# Reshaping a minibinder against a YtzH-like protein

The binder covers a mostly helical face of the YtzH-like protein from Caldibacillus debilis. A leucine lies among glutamines and a histidine in one part of this surface, aspartates and glutamates gather around a short loop in another, and an arginine projects from the helix beyond that loop.

Target sequence: MPLDHIHQMQLLKDLLEDHYSDAAGTVAEYEQIERTVKSLLADGSIDESFKAVLMDVYEYGQKGKNTNRPESHIQNHRERLAEWIGLLGQISE

Starting binder, 65 residues: ESYWARVFILQEAIRPKRRKLPALRKKLDAIMVRAEKMIEIVEKTGSEEAKKELEEFLDEELEKN

In silico complex, binder last:
């Protein structure tokens, strides 16, 4: 896996961990999630099954950015956030 | 050199402050947004001016933290 991908996945993991722990996020943080996912997906070397997970994370960021109920958005995704955090940690180590 | 590694190090440096000081969360997020946008410009253009600006910004922000 390219070194830039590892660090981008670590950035993404930290953002999701903070959302999970704080039950709070900002528009800027959702936009960071979207940009990081877009960058990872633009490189064709990402595994197909992980690509599907990244597309779900992208949707999470996009909906979170546009929601007028950001705390509910995070709480509705808590189980998925925990799953994404675990996967990102396993791949980026 | 990996700009994403330096951006990750910057995020780790500001992360405890962002969590401890919620009033500053927006300001600290803006630092991260700027770093990522500068990387995007470097990647799209290859501009040596954009690279220099990015490196100076990251050096300054990492020294502050």
């Amino acid at each position: 896996m390219p070194l830039d991908h590892i660090h981008q996945m670590q950035l993404l993991k930290d953002l999701l961990e903070d959302h999970y722990s704080d039950a709070a996020g900002t528009v800027a943080e959702y936009e960071q999630i979207e940009r990081t996912v877009k960058s990872l997906l633009a490189d064709g070397s990402i595994d197909e099954s992980f690509k599907a997970v990244l597309m779900d994370v992208y949707e999470y960021g996009q909906k979170g950015k546009n929601t007028n109920r950001p705390e509910s958005h995070i709480q509705n995704h808590r189980e998925r956030l925990a799953e994404w955090i675990g996967l990102l940690g396993q791949i980026s180590e | 050199e990996s700009y994403w590694a330096r951006v990750f190090i910057l995020q780790e440096a500001i992360r405890p402050k962002r969590r401890k000081l919620p009033a500053l969360r927006k300001k600290l997020d803006a630092i991260m947004v700027r770093a990522e946008k500068m990387i995007e410009i470097v990647e799209k253009t290859g501009s040596e001016e954009a690279k220099k600006e990015l490196e100076e910004f990251l050096d300054e922000e990492l020294e502050k933290n």

The binder meets this face with its first two helices. All structures and binding changes here are computed rather than measured, and reflect how a structure prediction model rates each variant's interface. Each trial modifies the parent sequence, meaning the best design so far.

## Trial 1: Gln11Asn

Binder Gln11, in helix 1, rests against target Leu11 and hydrogen bonds to its backbone and to target Gln32. Shortening it to asparagine is predicted to be harmless, though no improvement, so the parent sequence stays. Asn11 loses the backbone bond but keeps the other contacts, while binder Val7 slips off target Leu11 and binder Glu36 off target Gln32. These particular contacts seem dispensable.

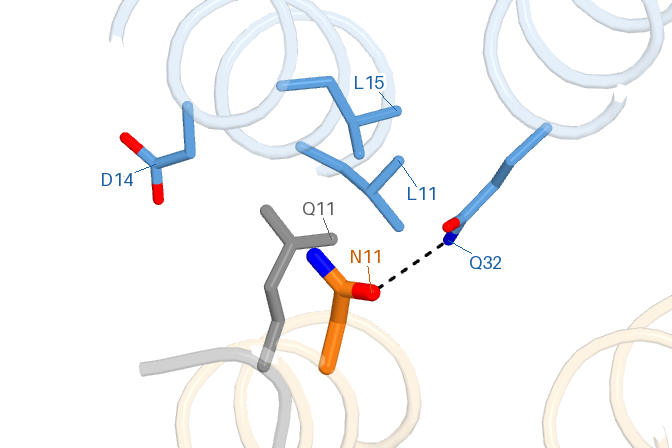
Gln11Asn, with the old side chain in gray, the new one in orange, and target Leu11, Asp14, Leu15 and Gln32 in blue. These views use one predicted model apiece and draw its polar contacts as dashes; a bond that most other predictions lack is treated as absent in the text.

## Trial 2: Phe8Leu and Arg15Asn

In binder helix 1, Phe8 lies across target His7, Gln10 and Leu11, and Arg15 forms salt bridges with target Asp14, Glu17 and Asp18. Predicted affinity falls sharply, and the pair is discarded. The model can no longer place the binder reliably. Losing the broad aromatic ring, the positive charge or both could be responsible.

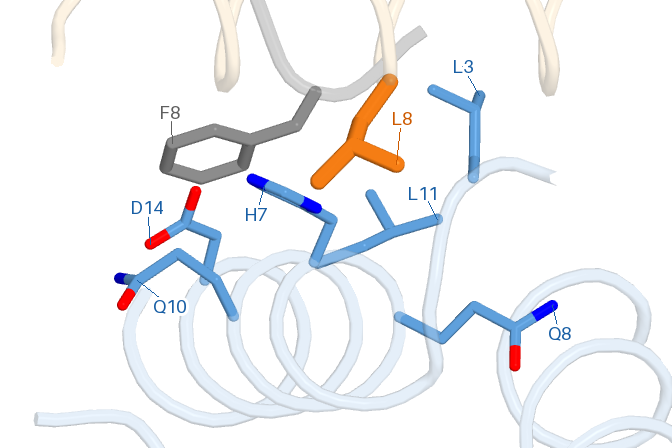
Phe8Leu beside target His7, Gln10 and Leu11.

## Trial 3: Ser2Asp, Ala5His and Met32Thr

Near the binder's N-terminus, Ser2 hydrogen bonds to target Asp4 and Ala5 sits against target His7. Binder Met32, in helix 2, only grazes target Leu11 and Gln32. The combination is predicted to be harmful and is not kept. Its binding geometry is uncertain. Repulsion between the new aspartate and target Asp4 is plausible, as is crowding at binder position 5.

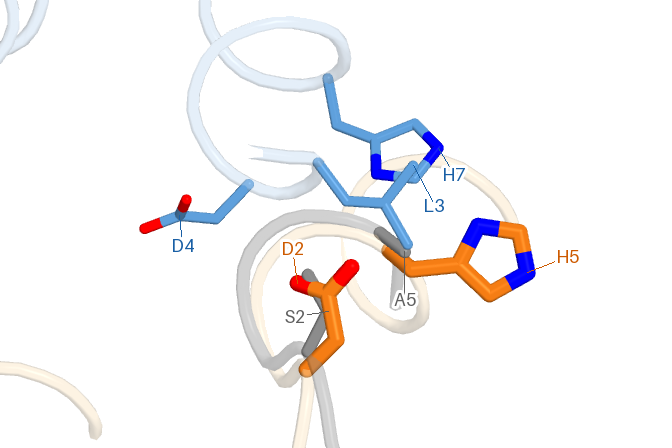
Ser2Asp and Ala5His near target Leu3, Asp4 and His7.

## Trial 4: Ala5Met

This time binder Ala5, whose methyl group meets target His7, changes alone. The modelled interaction gets weaker, so alanine stays. No dependable arrangement emerges, but a reasonable inference is that a long side chain keeps helix 1 from approaching the histidine closely.

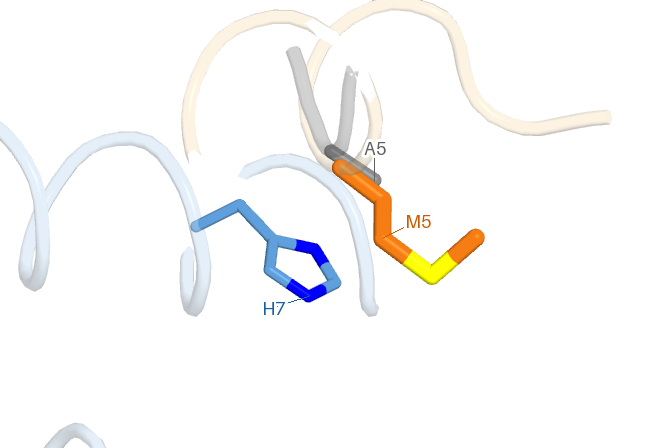
Ala5Met next to target His7.

## Trial 5: Trp4Asp and Val33Ala

Binder Trp4, early in helix 1, spreads over target Asp4, Gln8 and Leu11, whereas binder Val33 in helix 2 just brushes target Ala28 and Arg35. The result is a large predicted loss, and both substitutions are dropped. The binder has no well-defined position. I suspect mainly the exchange of a large ring for a carboxylate beside a leucine and another acid, although the two changes are not separated.

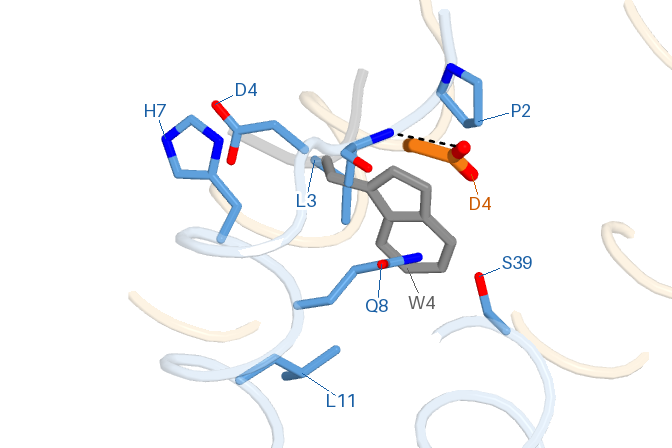
Trp4Asp with target Asp4, His7, Gln8, Leu11 and Ser39.

## Trial 6: Glu12Ala, Arg18Asp and Glu36Lys

In binder helix 1, Glu12 lies near the like charge of target Asp14, and Arg18 pairs with target Asp18 and Glu29. In helix 2, Glu36 hydrogen bonds to target Gln32 and pairs with target Arg35. Together the substitutions are predicted to be very harmful, and none is retained. The complex cannot be modelled with confidence. Both charge reversals would turn attraction into repulsion, probably swamping any relief from removing Glu12.

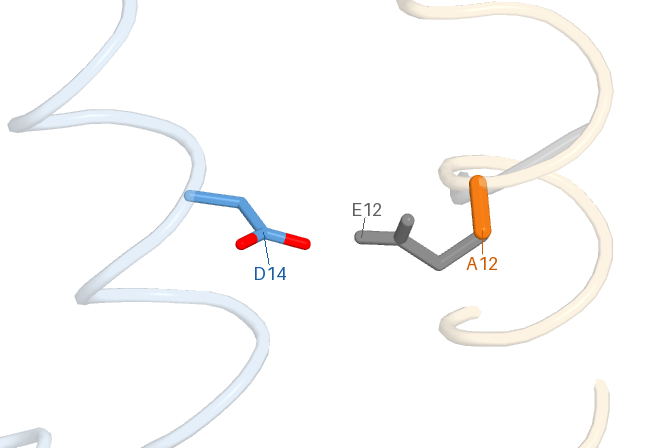
Glu12Ala near target Asp14, with the variant laid onto the earlier design's pose.

## Trial 7: Val7Asp

Binder Val7 makes a nonpolar contact from helix 1 to target Leu11. With aspartate there, predicted affinity falls steeply, and the parent sequence stands. The model finds no convincing way to dock the variant. Since the valine contact faded without penalty in trial 1, the likely cost is stripping water from a charge pressed against leucine.

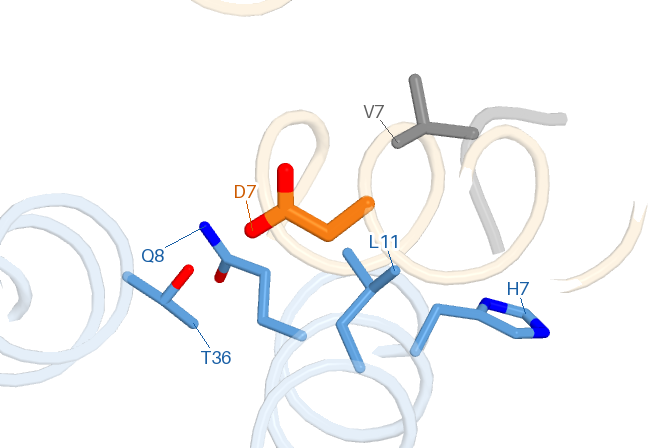
Val7Asp, superimposed on the earlier design's pose, with target His7, Gln8, Leu11 and Thr36.

## Trial 8: Glu12Gln, Ala13Leu and Glu36Met

Binder Glu12 sits close to target Asp14, its neighbour Ala13 makes no lasting target contact, and binder Glu36 engages target Gln32 and Arg35. This set brings a large predicted gain and becomes the parent sequence.

Met36 now lies against target Leu11, Gln32 and Arg35, Gln12 only skims target Asp14, and Leu13 stays clear of the target. Binder Met32 settles onto target Gln32, and binder Trp4 trades target Asp4 for packing and a hydrogen bond with target Ser39. Binder Ser2 loses its bond to target Asp4, and binder Val7 loosens from target Leu11.

Methionine plausibly extends the nonpolar cover over the leucine and the aliphatic parts of its neighbours, while glutamine removes a repulsion. No single substitution can be given the credit.

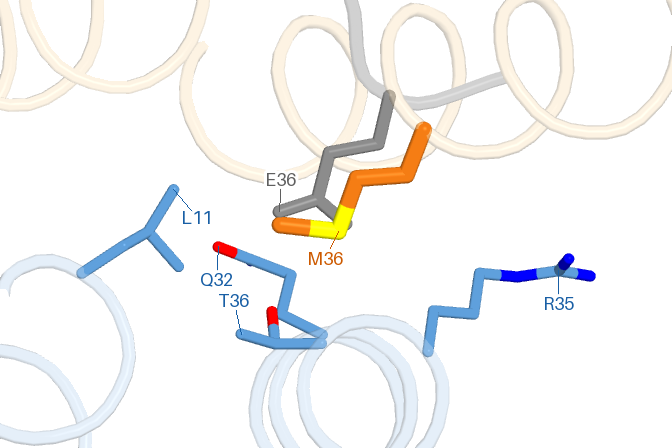
Glu36Met among target Leu11, Gln32, Arg35 and Thr36.

## Trial 9: Val7Leu and Glu55Asp

Binder Val7 now scarcely reaches target Leu11, and binder Glu55, in helix 3, is off the interface. The modelled interaction gets stronger, and both substitutions are carried forward. Leu7 restores packing against target Leu11, and binder Trp4 adds a contact with target Thr36. Leucine's longer reach is the natural explanation, though a contribution from Asp55 cannot be excluded.

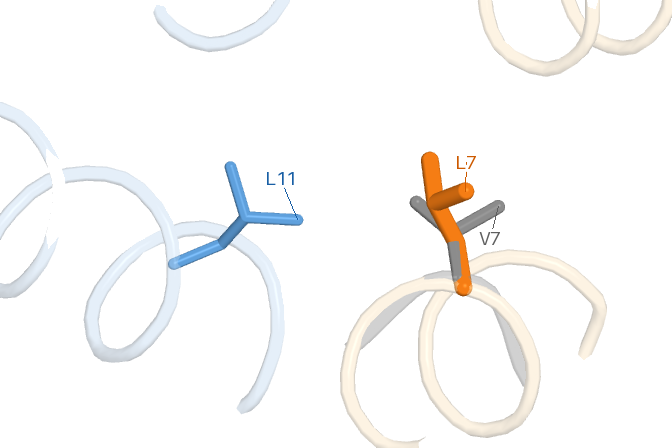
Val7Leu beside target Leu11.

## Trial 10: Leu7Ile and Glu40Leu

Binder Leu7 rests on target Leu11, while binder Glu40 in helix 2 forms a salt bridge with target Arg35. A large predicted loss follows, and the pair is rejected. No reliable complex is available to inspect. Isoleucine branches next to the backbone and may fit less well than leucine, but the change at position 40 also removes an ion pair.

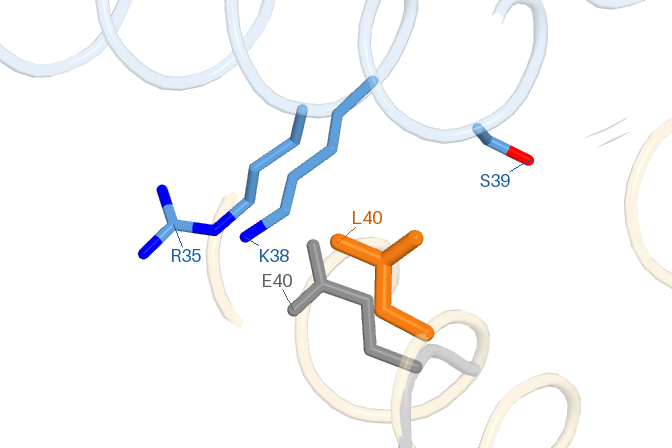
Glu40Leu near target Arg35, Lys38 and Ser39.

## Trial 11: Glu63Lys

Binder Glu63, late in helix 3, has no persistent contact with the target. Reversing its charge leaves predicted affinity about level, and the substitution is not adopted. Lys63 also stays off the interface, which probably explains the indifference. A hydrogen bond appears between binder Gln12 and target Asp14, without evident benefit.

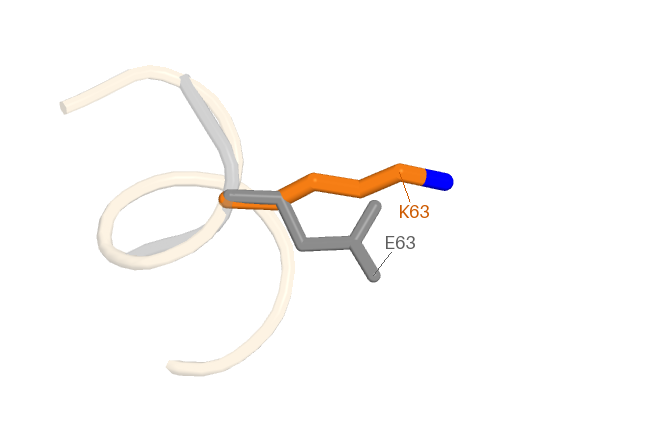
Glu63Lys, with no target residue close enough to be drawn.

## Trial 12: Leu7Tyr, Arg15Tyr and Glu43Ala

Binder Leu7 contacts target Leu11. Binder Arg15 pairs with target Asp14, Glu17 and Asp18 and bonds to the Asp14 backbone, while Glu43 in binder helix 2 lightly touches target Ser39. The modelled interaction gets much weaker, so the parent sequence is unchanged. The variant's placement is unresolved. Tyrosine cannot replace arginine's charge among the acids and may be too bulky at position 7; either could account for the loss.

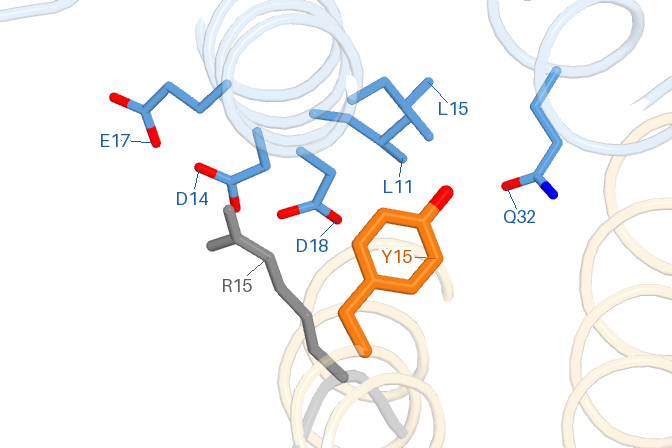
Arg15Tyr, overlaid on the earlier design's pose, with target Asp14, Glu17 and Asp18.

## Trial 13: Leu21Ser

Binder Leu21 lies in the loop between helices 1 and 2 and makes no steady contact with the target. Serine is predicted to be helpful and joins the parent sequence.

Ser21 does not engage the target either, but contacts shift elsewhere. Binder Trp4 regains target Asp4 while losing its hydrogen bond to target Ser39. Binder Arg18 gains a salt bridge with target Asp18 and gives up packing against target Glu29. Binder Arg25 bonds to the backbone of target Ala24, while binder Arg15 releases that of target Asp14. The loop may let the nearby arginines settle differently, but the contacts do not clearly explain the gain.

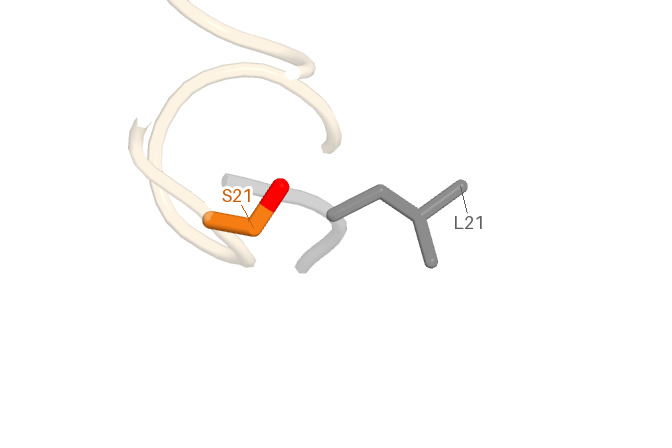
Leu21Ser, with no target residue within drawing range.

## Trial 14: Met36Asp

Binder Met36 reaches from helix 2 to target Leu11, Gln32 and Arg35. Aspartate is predicted to be severely harmful, and methionine is kept. The model no longer settles on a bound arrangement. Although aspartate could in principle pair with the arginine, it is probably too short and polar to cover this patch, which fits a useful role for methionine in trial 8.

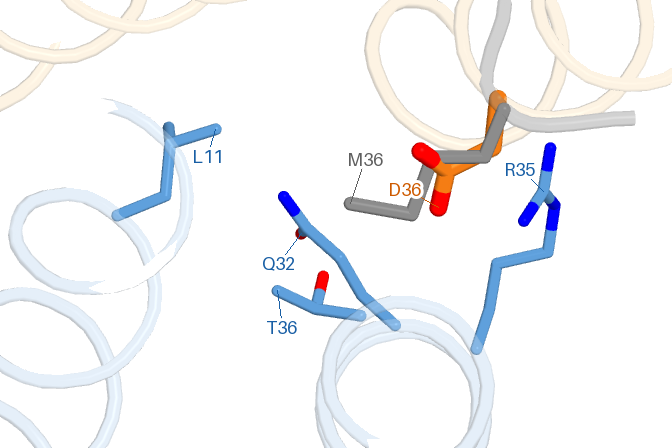
Met36Asp with target Leu11, Gln32, Arg35 and Thr36.

## Trial 15: Glu40Tyr

Binder Glu40, the salt-bridge partner of target Arg35, now changes alone. Predicted affinity hardly moves, and the parent sequence keeps glutamate. Tyr40 makes only glancing contact with the arginine, so the salt bridge appears unnecessary. That shifts suspicion in trial 10 toward Leu7Ile, though leucine at position 40 could carry a penalty of its own.

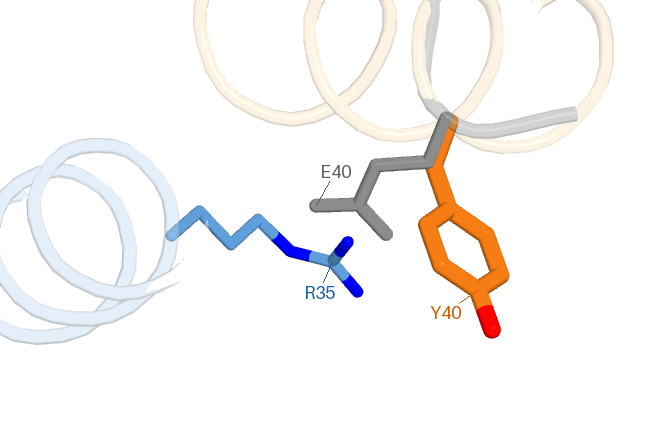
Glu40Tyr beside target Arg35.

## Trial 16: Gln12Glu and Glu43Gln

Binder Gln12 and Glu43 make marginal contacts with target Asp14 and Ser39, respectively. The pair is predicted to be harmless but offers no gain and is left out. Glu12 again puts a negative charge near target Asp14, Gln43 has no stable partner, and binder Trp4 leaves target Ser39. Tolerance of the restored glutamate suggests that relieving this repulsion was not the main source of the predicted gain in trial 8.

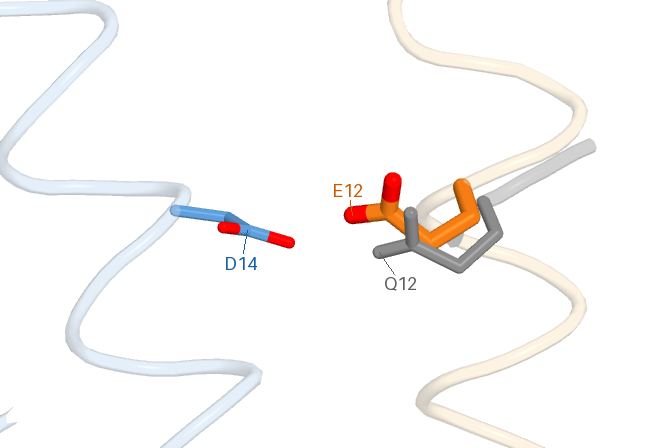
Gln12Glu next to target Asp14.

## The final design and what the target favors

The best design is the one from trial 13. It carries Val7Leu, Glu12Gln, Ala13Leu, Leu21Ser, Glu36Met and Glu55Asp, with a confidently modelled interface and a large predicted gain over the start.

Final sequence: ESYWARLFILQQLIRPKRRKSPALRKKLDAIMVRAMKMIEIVEKTGSEEAKKELDEFLDEELEKN

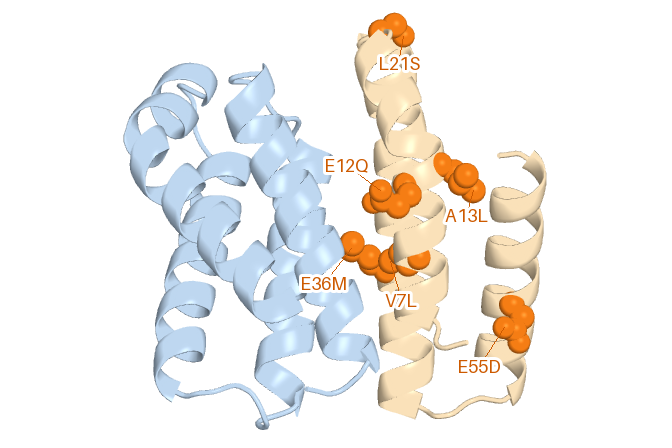
The whole final complex, with the target in pale blue, the binder in pale orange and the side chains that differ from the start as orange spheres.

The predictions favor a nonpolar cover around target Leu11, built from binder Trp4, Leu7, Phe8 and Met36. Leucine appears to suit position 7 and a long, flexible, uncharged side chain position 36, while aspartate at either is strongly disfavored. The aromatic rings at 4 and 8 look worth keeping, although each is replaced only alongside another substitution. Binder position 5, against target His7, does best small.

Opposite the target's acidic Asp14, Glu17, Asp18, Asp22 and Glu29, the predictions favor positive charge, supplied by binder Arg15, Arg18, Arg19 and Arg25. Support for the first two comes from combined substitutions, and for the others only from modelled contacts. Serine is preferred to leucine at binder loop position 21, while positions 11, 12, 40, 43 and 63 each tolerate some change. The things to avoid are carboxylates against the target's leucine, bulk against its histidine, and loss of positive charge facing its acids.